Researcher: What is the target, and where is its site?

Modeller: It is the peptidase C4 domain of genome polyprotein 1 from Barley mild mosaic virus. The site is a patch of β-strands with neighbouring loops and helical residues. Every structure and outcome here is a prediction, and none rests on a binding measurement.

Researcher: The target sequence is: ATLEGMTMKPMSAFTIDSAKMVGFIKTAKDTLNCILYGDWIIAPAHIQQGEGDITFIFQHTQFTTTTERLASYGIRQFKGLDLVVIRRPQQIRAVKKDMRASILDTPTEVQMLYLSTKGGKYQVSTSAVCFPHYNNRWGHVISTAEGMCGCIVFNPTTNHIVGIHVSYNDTRRRNEFQAFTSDVLTTINAPGHEIPFSPWVFDWKFCGYTTKPRNMQSAP

The starting design, a minibinder of 65 residues, is: GLTVEKKGKKVKFYDKDGNELTLEEMKELAKEHLDEEDVKDFLEMVKDMQEDDGDDFEEVKINLN

Folding the sequences together gives this model.
């Protein structure tokens, strides 16, 4: 798998004014999307690479902290999923849930809602039908670009979030998103609660990758 | 913009040009650009940062447009 995703046809998207639930999570090596969902932040587990401080950007606020401090707020890993749930730091204000999260169980039409790393604009992709792959990942033919990992994947008919973009499946030649499991929904739908301390580390085997995934970050 | 910086136990405030502000100057700048509800929430966040005994670095930057 390729952790950045792949452009498979020309990118086509339209700009919207704002999407308060979508922001950036930045490390020394990468800038990805993340989702602000009540008392929680949802991000790809593979953002947990590299050293240095972590910056969250939501609307007009940037919050920078150390990985050690962030882990003390609480990070929940999920076996088989390229997804972490981080307790929202108090410095980042909660936002209204304009979209609710739900379980995806049948092929359906999806779109992506993301914050573009080129210019910082909120964008909505074209739609495509998704099909199930392994480990509750689903494949589709919507093109992705650098930084779109972590963005909202949603069902436009229900307006529900069904997962986050995580990778390109090299064998199937499709972009993949990580759909939510019931365990993820239980975690993110509960009011803020204590979760175990977890180190800032990406264990790709634990996340359900069968071969070591490749990084497509800003390589020369 | 307005920056709140915590290095260890010390919290400092800066304007968009990097000039250090006193607490009162920071409060006035916030009141000038934020509505009453947002000012209250922002100052509570600053108080929590001041009371945090952590020895870590944290920084909040806000665009006050």
């Amino acid at each position: 798998a390729t952790l950045e995703g792949m452009t498979m046809k020309p990118m086509s998207a339209f700009t919207i004014d704002s999407a308060k639930m979508v922001g950036f999570i930045k490390t020394a090596k990468d800038t990805l999307n993340c989702i602000l969902y009540g008392d929680w932040i949802i991000a790809p587990a593979h953002i947990q690479q590299g050293e240095g401080d972590i910056t969250f950007i939501f609307q007009h606020t940037q919050f920078t902290t150390t990985t050690e401090r962030l882990a003390s707020y609480g990070i929940r890993q999920f076996k088989g999923l390229d997804l972490v749930v981080i307790r929202r730091p108090q410095q980042i204000r909660a936002v209204k849930k304009d979209m609710r999260a739900s379980i995806l169980d049948t092929p359906t039409e999806v779109q992506m809602l993301y914050l573009s790393t080129k210019g910082g604009k909120y964008q909505v992709s074209t739609s495509a039908v998704c099909f199930p792959h392994y480990n509750n990942r689903w494949g589709h033919v919507i093109s992705t670009a650098e930084g779109m990992c972590g963005c909202i994947v949603f069902n436009p008919t229900t307006n529900h979030i069904v997962g986050i973009h995580v990778s390109y499946n090299d064998t199937r030649r499709r972009n993949e998103f990580q759909a939510f499991t019931s365990d993820v929904l239980t975690t993110i739908n509960a009011p803020g609660h204590e979760i175990p301390f977890s180190p800032w580390v990406f264990d790709w085997k634990f996340c359900g990758y069968t071969t070591k995934p490749r990084n497509m970050q800003s390589a020369p | 913009g307005l920056t709140v910086e915590k290095k260890g136990k010390k919290v400092k405030f800066y304007d968009k040009d990097g000039n250090e502000l006193t607490l009162e100057e920071m409060k006035e700048l916030a009141k000038e650009h934020l509505d009453e509800e947002d000012v209250k929430d922002f100052l509570e966040m600053v108080k929590d940062m001041q009371e945090d005994d952590g020895d870590d670095f944290e920084e909040v930057k806000i665009n006050l447009n």

The first round is p.Val60Ser, in the binder's third strand. How does it fare?

Modeller: It underperforms the starting design in silico. Serine trades a branched hydrophobic group for a small hydroxyl and generally suits strands less well. However, neither design has a reliable placement on the target, so contacts cannot explain the result. The start remains the current lead.

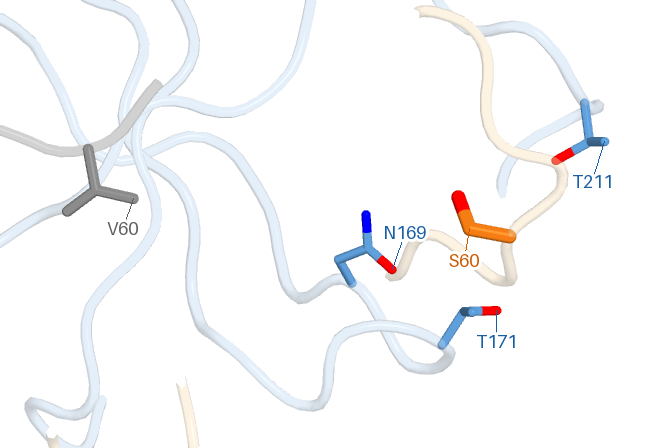
The p.Val60Ser swap, with the old binder laid onto the new pose, shows the old side chain in gray, the new in orange, and target Asn169, Thr171 and Thr211 in blue. Only one of the repeated predictions is pictured each time, with dashes for its possible hydrogen bonds; the description keeps to bonds found in a majority of the models.

Researcher: What about its strand neighbour, with p.Glu59Asn?

Modeller: That swap is predicted to be deleterious. It shortens the side chain and removes a negative charge, but the binder's position is uncertain before and after, leaving no interaction to blame. Glu59 stays.

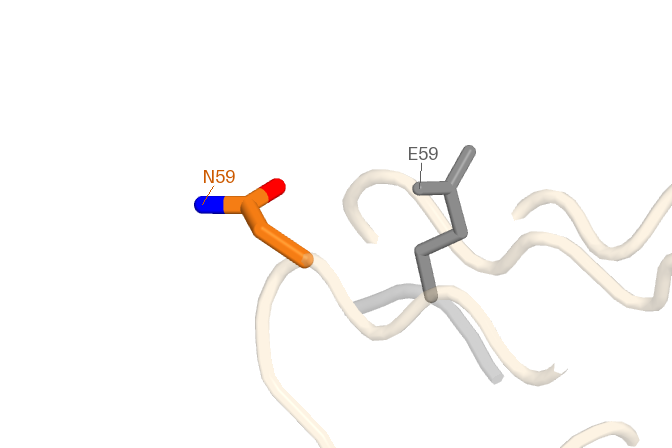
The p.Glu59Asn swap is shown with the binders overlaid and no target residue near enough to draw.

Researcher: And p.Lys61Thr, in the same strand?

Modeller: It is predicted to improve binding greatly. Where the lysine version has no dependable placement, this one docks, with the backbone of binder Thr61 hydrogen-bonded to the backbone of target Gln62. Threonine branches at its β-carbon and favors an extended chain, so it plausibly helps the two strands pair. This design becomes the current lead.

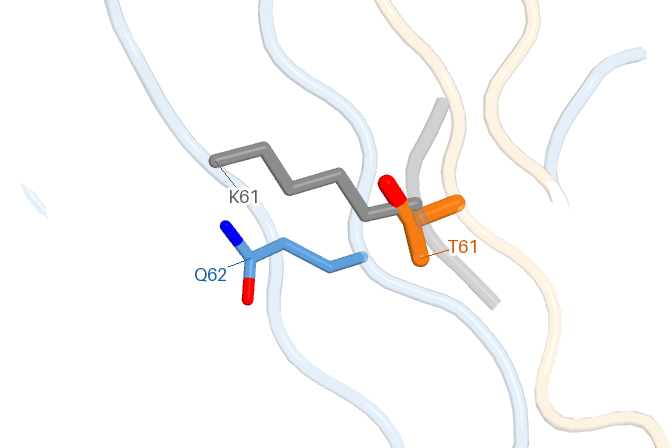
The p.Lys61Thr swap is shown beside target Gln62.

Researcher: What does p.Asp55Ser do in the loop before that strand?

Modeller: It underperforms the current lead by a wide margin in silico. Binder Asp55 has no consistent target contact, yet with serine the docking becomes uncertain. The contacts do not explain this, though aspartate may help shape the loop. The swap is dropped.

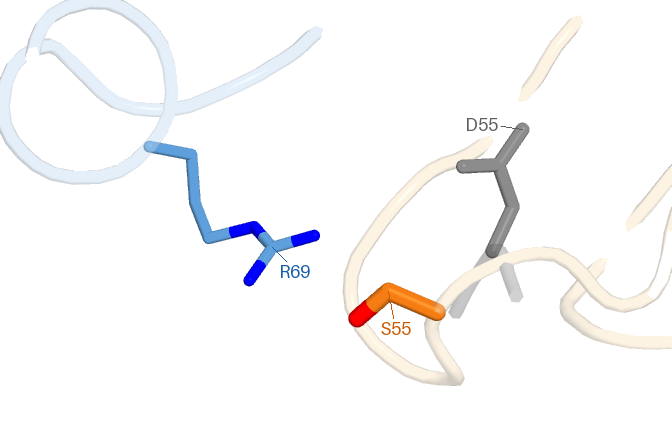
An overlay of the binders shows p.Asp55Ser with target Arg69.

Researcher: How about p.Asp55Glu at the same position?

Modeller: This is predicted to be strongly deleterious too. Glutamate keeps the charge and adds a methylene, and again a residue with no stable target partner gives way to an unsettled complex. Taken together, the serine and glutamate results suggest that the loop needs both aspartate's short reach and its carboxylate. Asp55 is retained.

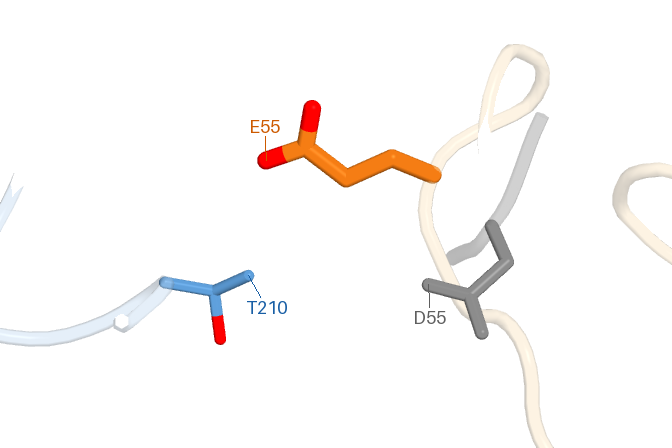
An overlay of the binders shows p.Asp55Glu with target Thr210.

Researcher: Back in the third strand, what comes of p.Glu58Ser?

Modeller: It is predicted to impair binding severely. Binder Glu58 lies against target Phe63, Thr65 and Arg69, hydrogen-bonds to Thr65, Tyr73 and Gln91, and forms a salt bridge with Arg69. With serine, no clear binding mode remains. A short, neutral side chain presumably can neither span this polar patch nor balance the arginine, so Glu58 stays.

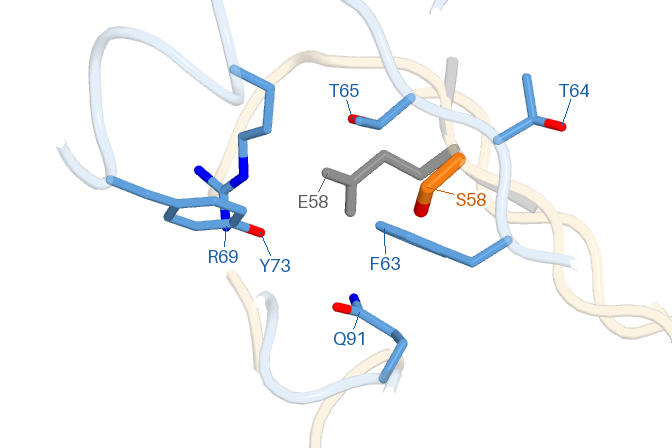
The p.Glu58Ser swap is shown among target Phe63, Thr64, Thr65, Arg69, Tyr73 and Gln91.

Researcher: How does the round with p.Thr61Pro turn out?

Modeller: Proline underperforms badly in silico. Binder Thr61 pairs with target Gln62 through the backbone, whereas the proline variant cannot be placed with confidence. Proline lacks an amide hydrogen and restricts the chain's shape, which fits the idea that this position needs a good strand former. The current lead keeps threonine.

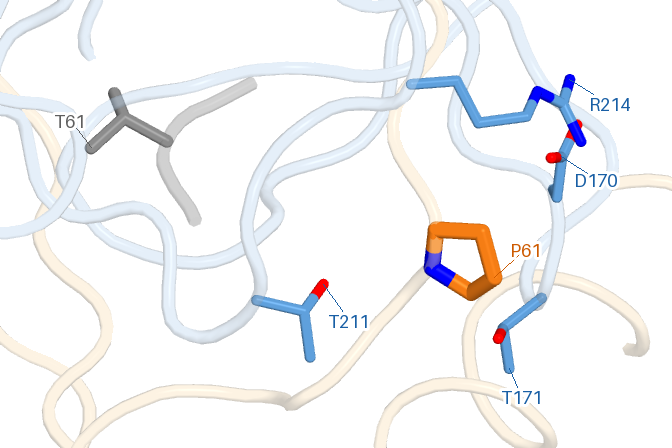
With the binders overlaid, p.Thr61Pro appears with target Asp170, Thr171, Thr211 and Arg214.

Researcher: What happens with p.Asp38Trp, in the binder's second helix?

Modeller: It outperforms the current lead in silico and is carried forward. Binder Asp38 has a salt bridge to target Arg93; tryptophan instead rests against target His60 and Arg93. Meanwhile binder Asp41 picks up a salt bridge with that arginine, and binder Phe57 loses its contact with target Thr64. A broad aromatic ring suits the flat groups of histidine and arginine, so the gain may come from adding packing while a nearby acid takes over the charge pairing.

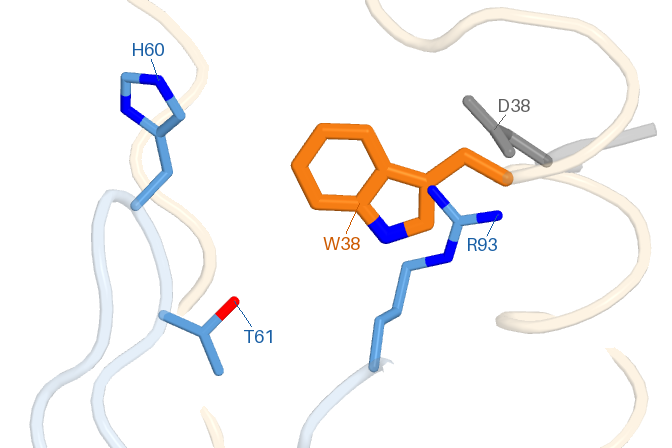
The p.Asp38Trp swap is shown with target His60, Thr61 and Arg93.

Researcher: And p.Ile62His, toward the end of the third strand?

Modeller: The prediction is that it sharply impairs binding. Binder Ile62 only grazes target His60 and Thr61, yet histidine leaves the docking unresolved. Such light contacts hardly account for the loss. Isoleucine may support the strand or the binder's own core, and it is kept.

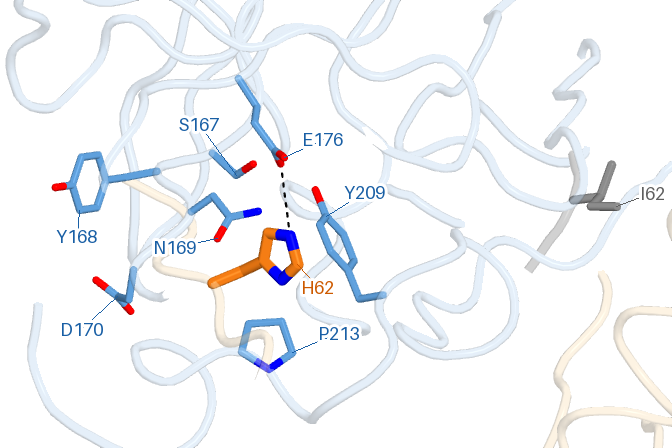
Superimposed binders show p.Ile62His with target residues including Tyr168, Asn169, Glu176 and Tyr209.

Researcher: What is the effect of p.Glu59Phe?

Modeller: It is predicted to be highly deleterious. Binder Glu59 pairs its backbone with that of target Thr64, and the phenylalanine variant has no convincing placement. Phenylalanine could in principle make the same bond, so the cause is unclear. Asparagine also underperforms here, on the starting design, which hints that glutamate's charge matters. The current lead is unchanged.

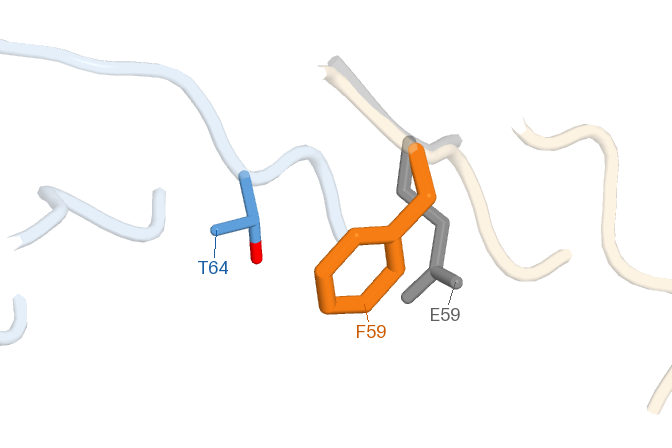
The p.Glu59Phe swap is shown next to target Thr64.

Researcher: In the second helix, how does p.Asp48Ser fare?

Modeller: This one is predicted to be beneficial. Binder Asp48 simply sits against target Gln90, while serine forms a hydrogen bond to it. A small hydroxyl may fit the neutral amide better, without the cost of drawing a charged group away from water. Ser48 joins Thr61 and Trp38 in the current lead.

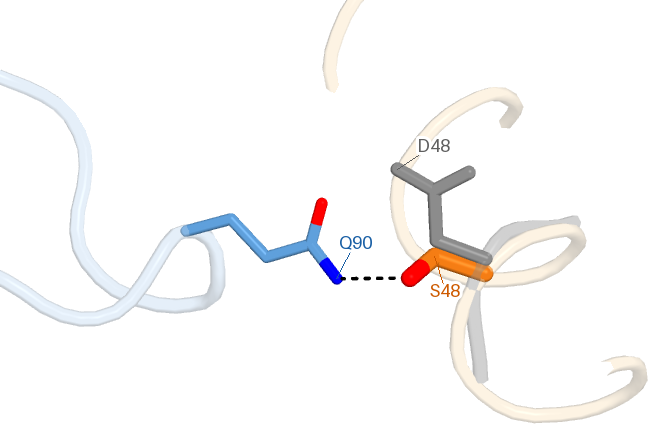
The p.Asp48Ser swap is shown with target Gln90.

Researcher: What about p.Glu58Thr in the third strand?

Modeller: It underperforms heavily in silico. Threonine still touches target Phe63 and Thr65, but gives up glutamate's packing and salt bridge with Arg69 and its hydrogen bonds to Thr65, Tyr73 and Gln91. Binder Lys6 also comes close to the like-charged target Arg69, and binder Met45 loses contact with target Gln90. A new hydrogen bond from binder Asp56 to target Thr66, and packing of binder Ile62 against target Thr61, do not compensate. As with serine, the likely problem is missing reach and charge, so Glu58 remains.

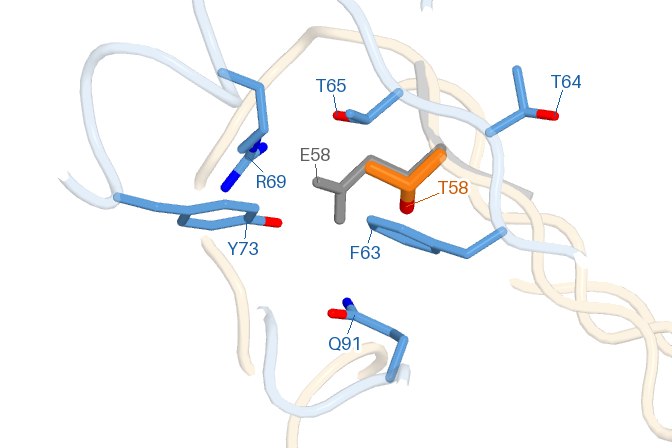
The p.Glu58Thr swap is drawn with target Phe63, Thr64, Thr65, Arg69, Tyr73 and Gln91.

Researcher: One residue earlier, what does p.Phe57Asn do?

Modeller: Binding is predicted to be greatly impaired. In the current lead, binder Phe57 is back against target Thr64; with asparagine, the complex has no well-defined arrangement. The ring probably covers the threonine's nonpolar surface in a way a small amide cannot, and may also steady the strand. Phenylalanine stays.

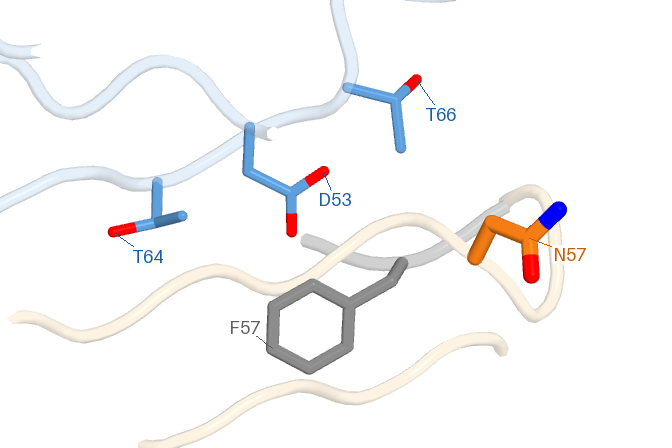
The p.Phe57Asn swap is shown with target Asp53, Thr64 and Thr66.

Researcher: And p.Asp56Phe, in the adjoining loop?

Modeller: It outperforms the current lead in silico and replaces it. Binder Asp56 both touches target Arg69 and forms a salt bridge with it, while phenylalanine keeps only the packing. Binder Ile62 now settles against target Thr61, and binder Glu58 loses its hydrogen bond and packing with target Thr65. An aromatic face can sit favorably on arginine, and the lost salt bridge may be affordable because binder Asp52 and Glu58 pair with that same residue.

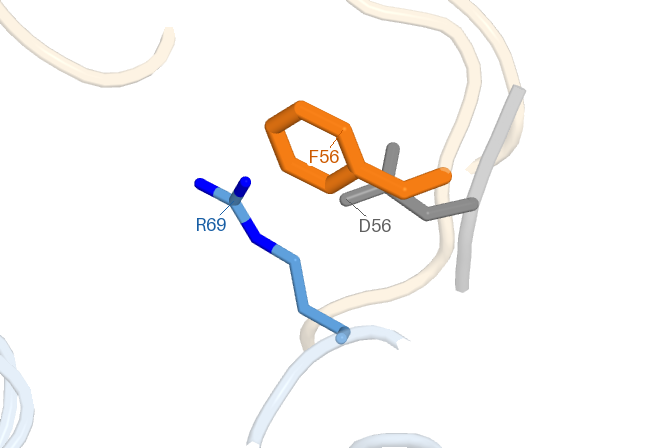
The p.Asp56Phe swap is shown beside target Arg69.

Researcher: Which design comes out best overall?

Modeller: The one combining p.Lys61Thr, p.Asp38Trp, p.Asp48Ser and p.Asp56Phe. It far outperforms the start in silico, and its interface is predicted with confidence.

Its sequence is: GLTVEKKGKKVKFYDKDGNELTLEEMKELAKEHLDEEWVKDFLEMVKSMQEDDGDFFEEVTINLN

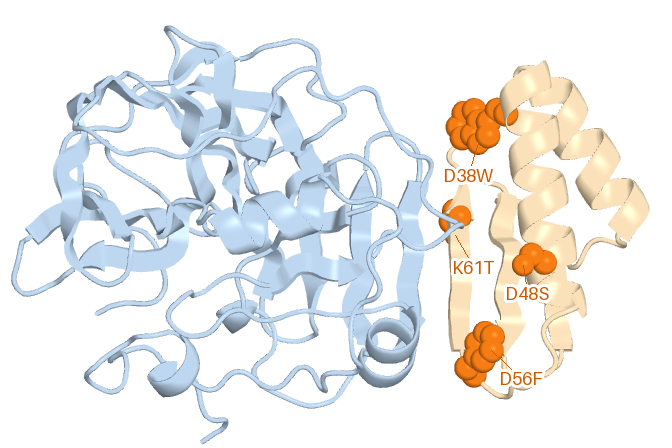
The whole final complex is shown with the target in pale blue, the binder in pale orange, and side chains that differ from the start as orange spheres.

Researcher: So what does this target want from a binder?

Modeller: The predictions favor a strand that pairs with the target's own. Binder Glu59, Thr61 and the following loop residue Asn63 make backbone hydrogen bonds with target Thr64, Gln62 and His60, respectively. Along that binder strand, β-branched residues are preferred at 60, 61 and 62, and glutamate at 59. Position 57 suits an aromatic ring against target Asp53, Thr64 and Thr65, while 58 suits a long acid reaching target Arg69, Tyr73 and Gln91.

Around the strand, they favor giving the target's arginines both aromatic and acidic partners: binder Phe56, Asp52 and Glu58 for Arg69, and binder Trp38 and Asp41 for Arg93. The binder's second helix also meets target Gln90 and Gln91, with packing from Met45 and Met49 and a small hydrogen-bonding side chain at 48.

In the binder, the predictions disfavor proline or lysine at 61, short neutral residues at 58, asparagine or phenylalanine at 59, and the polar replacements tried at 57, 60 and 62. They also favor leaving Asp55 alone, since a residue can matter without steadily touching the target.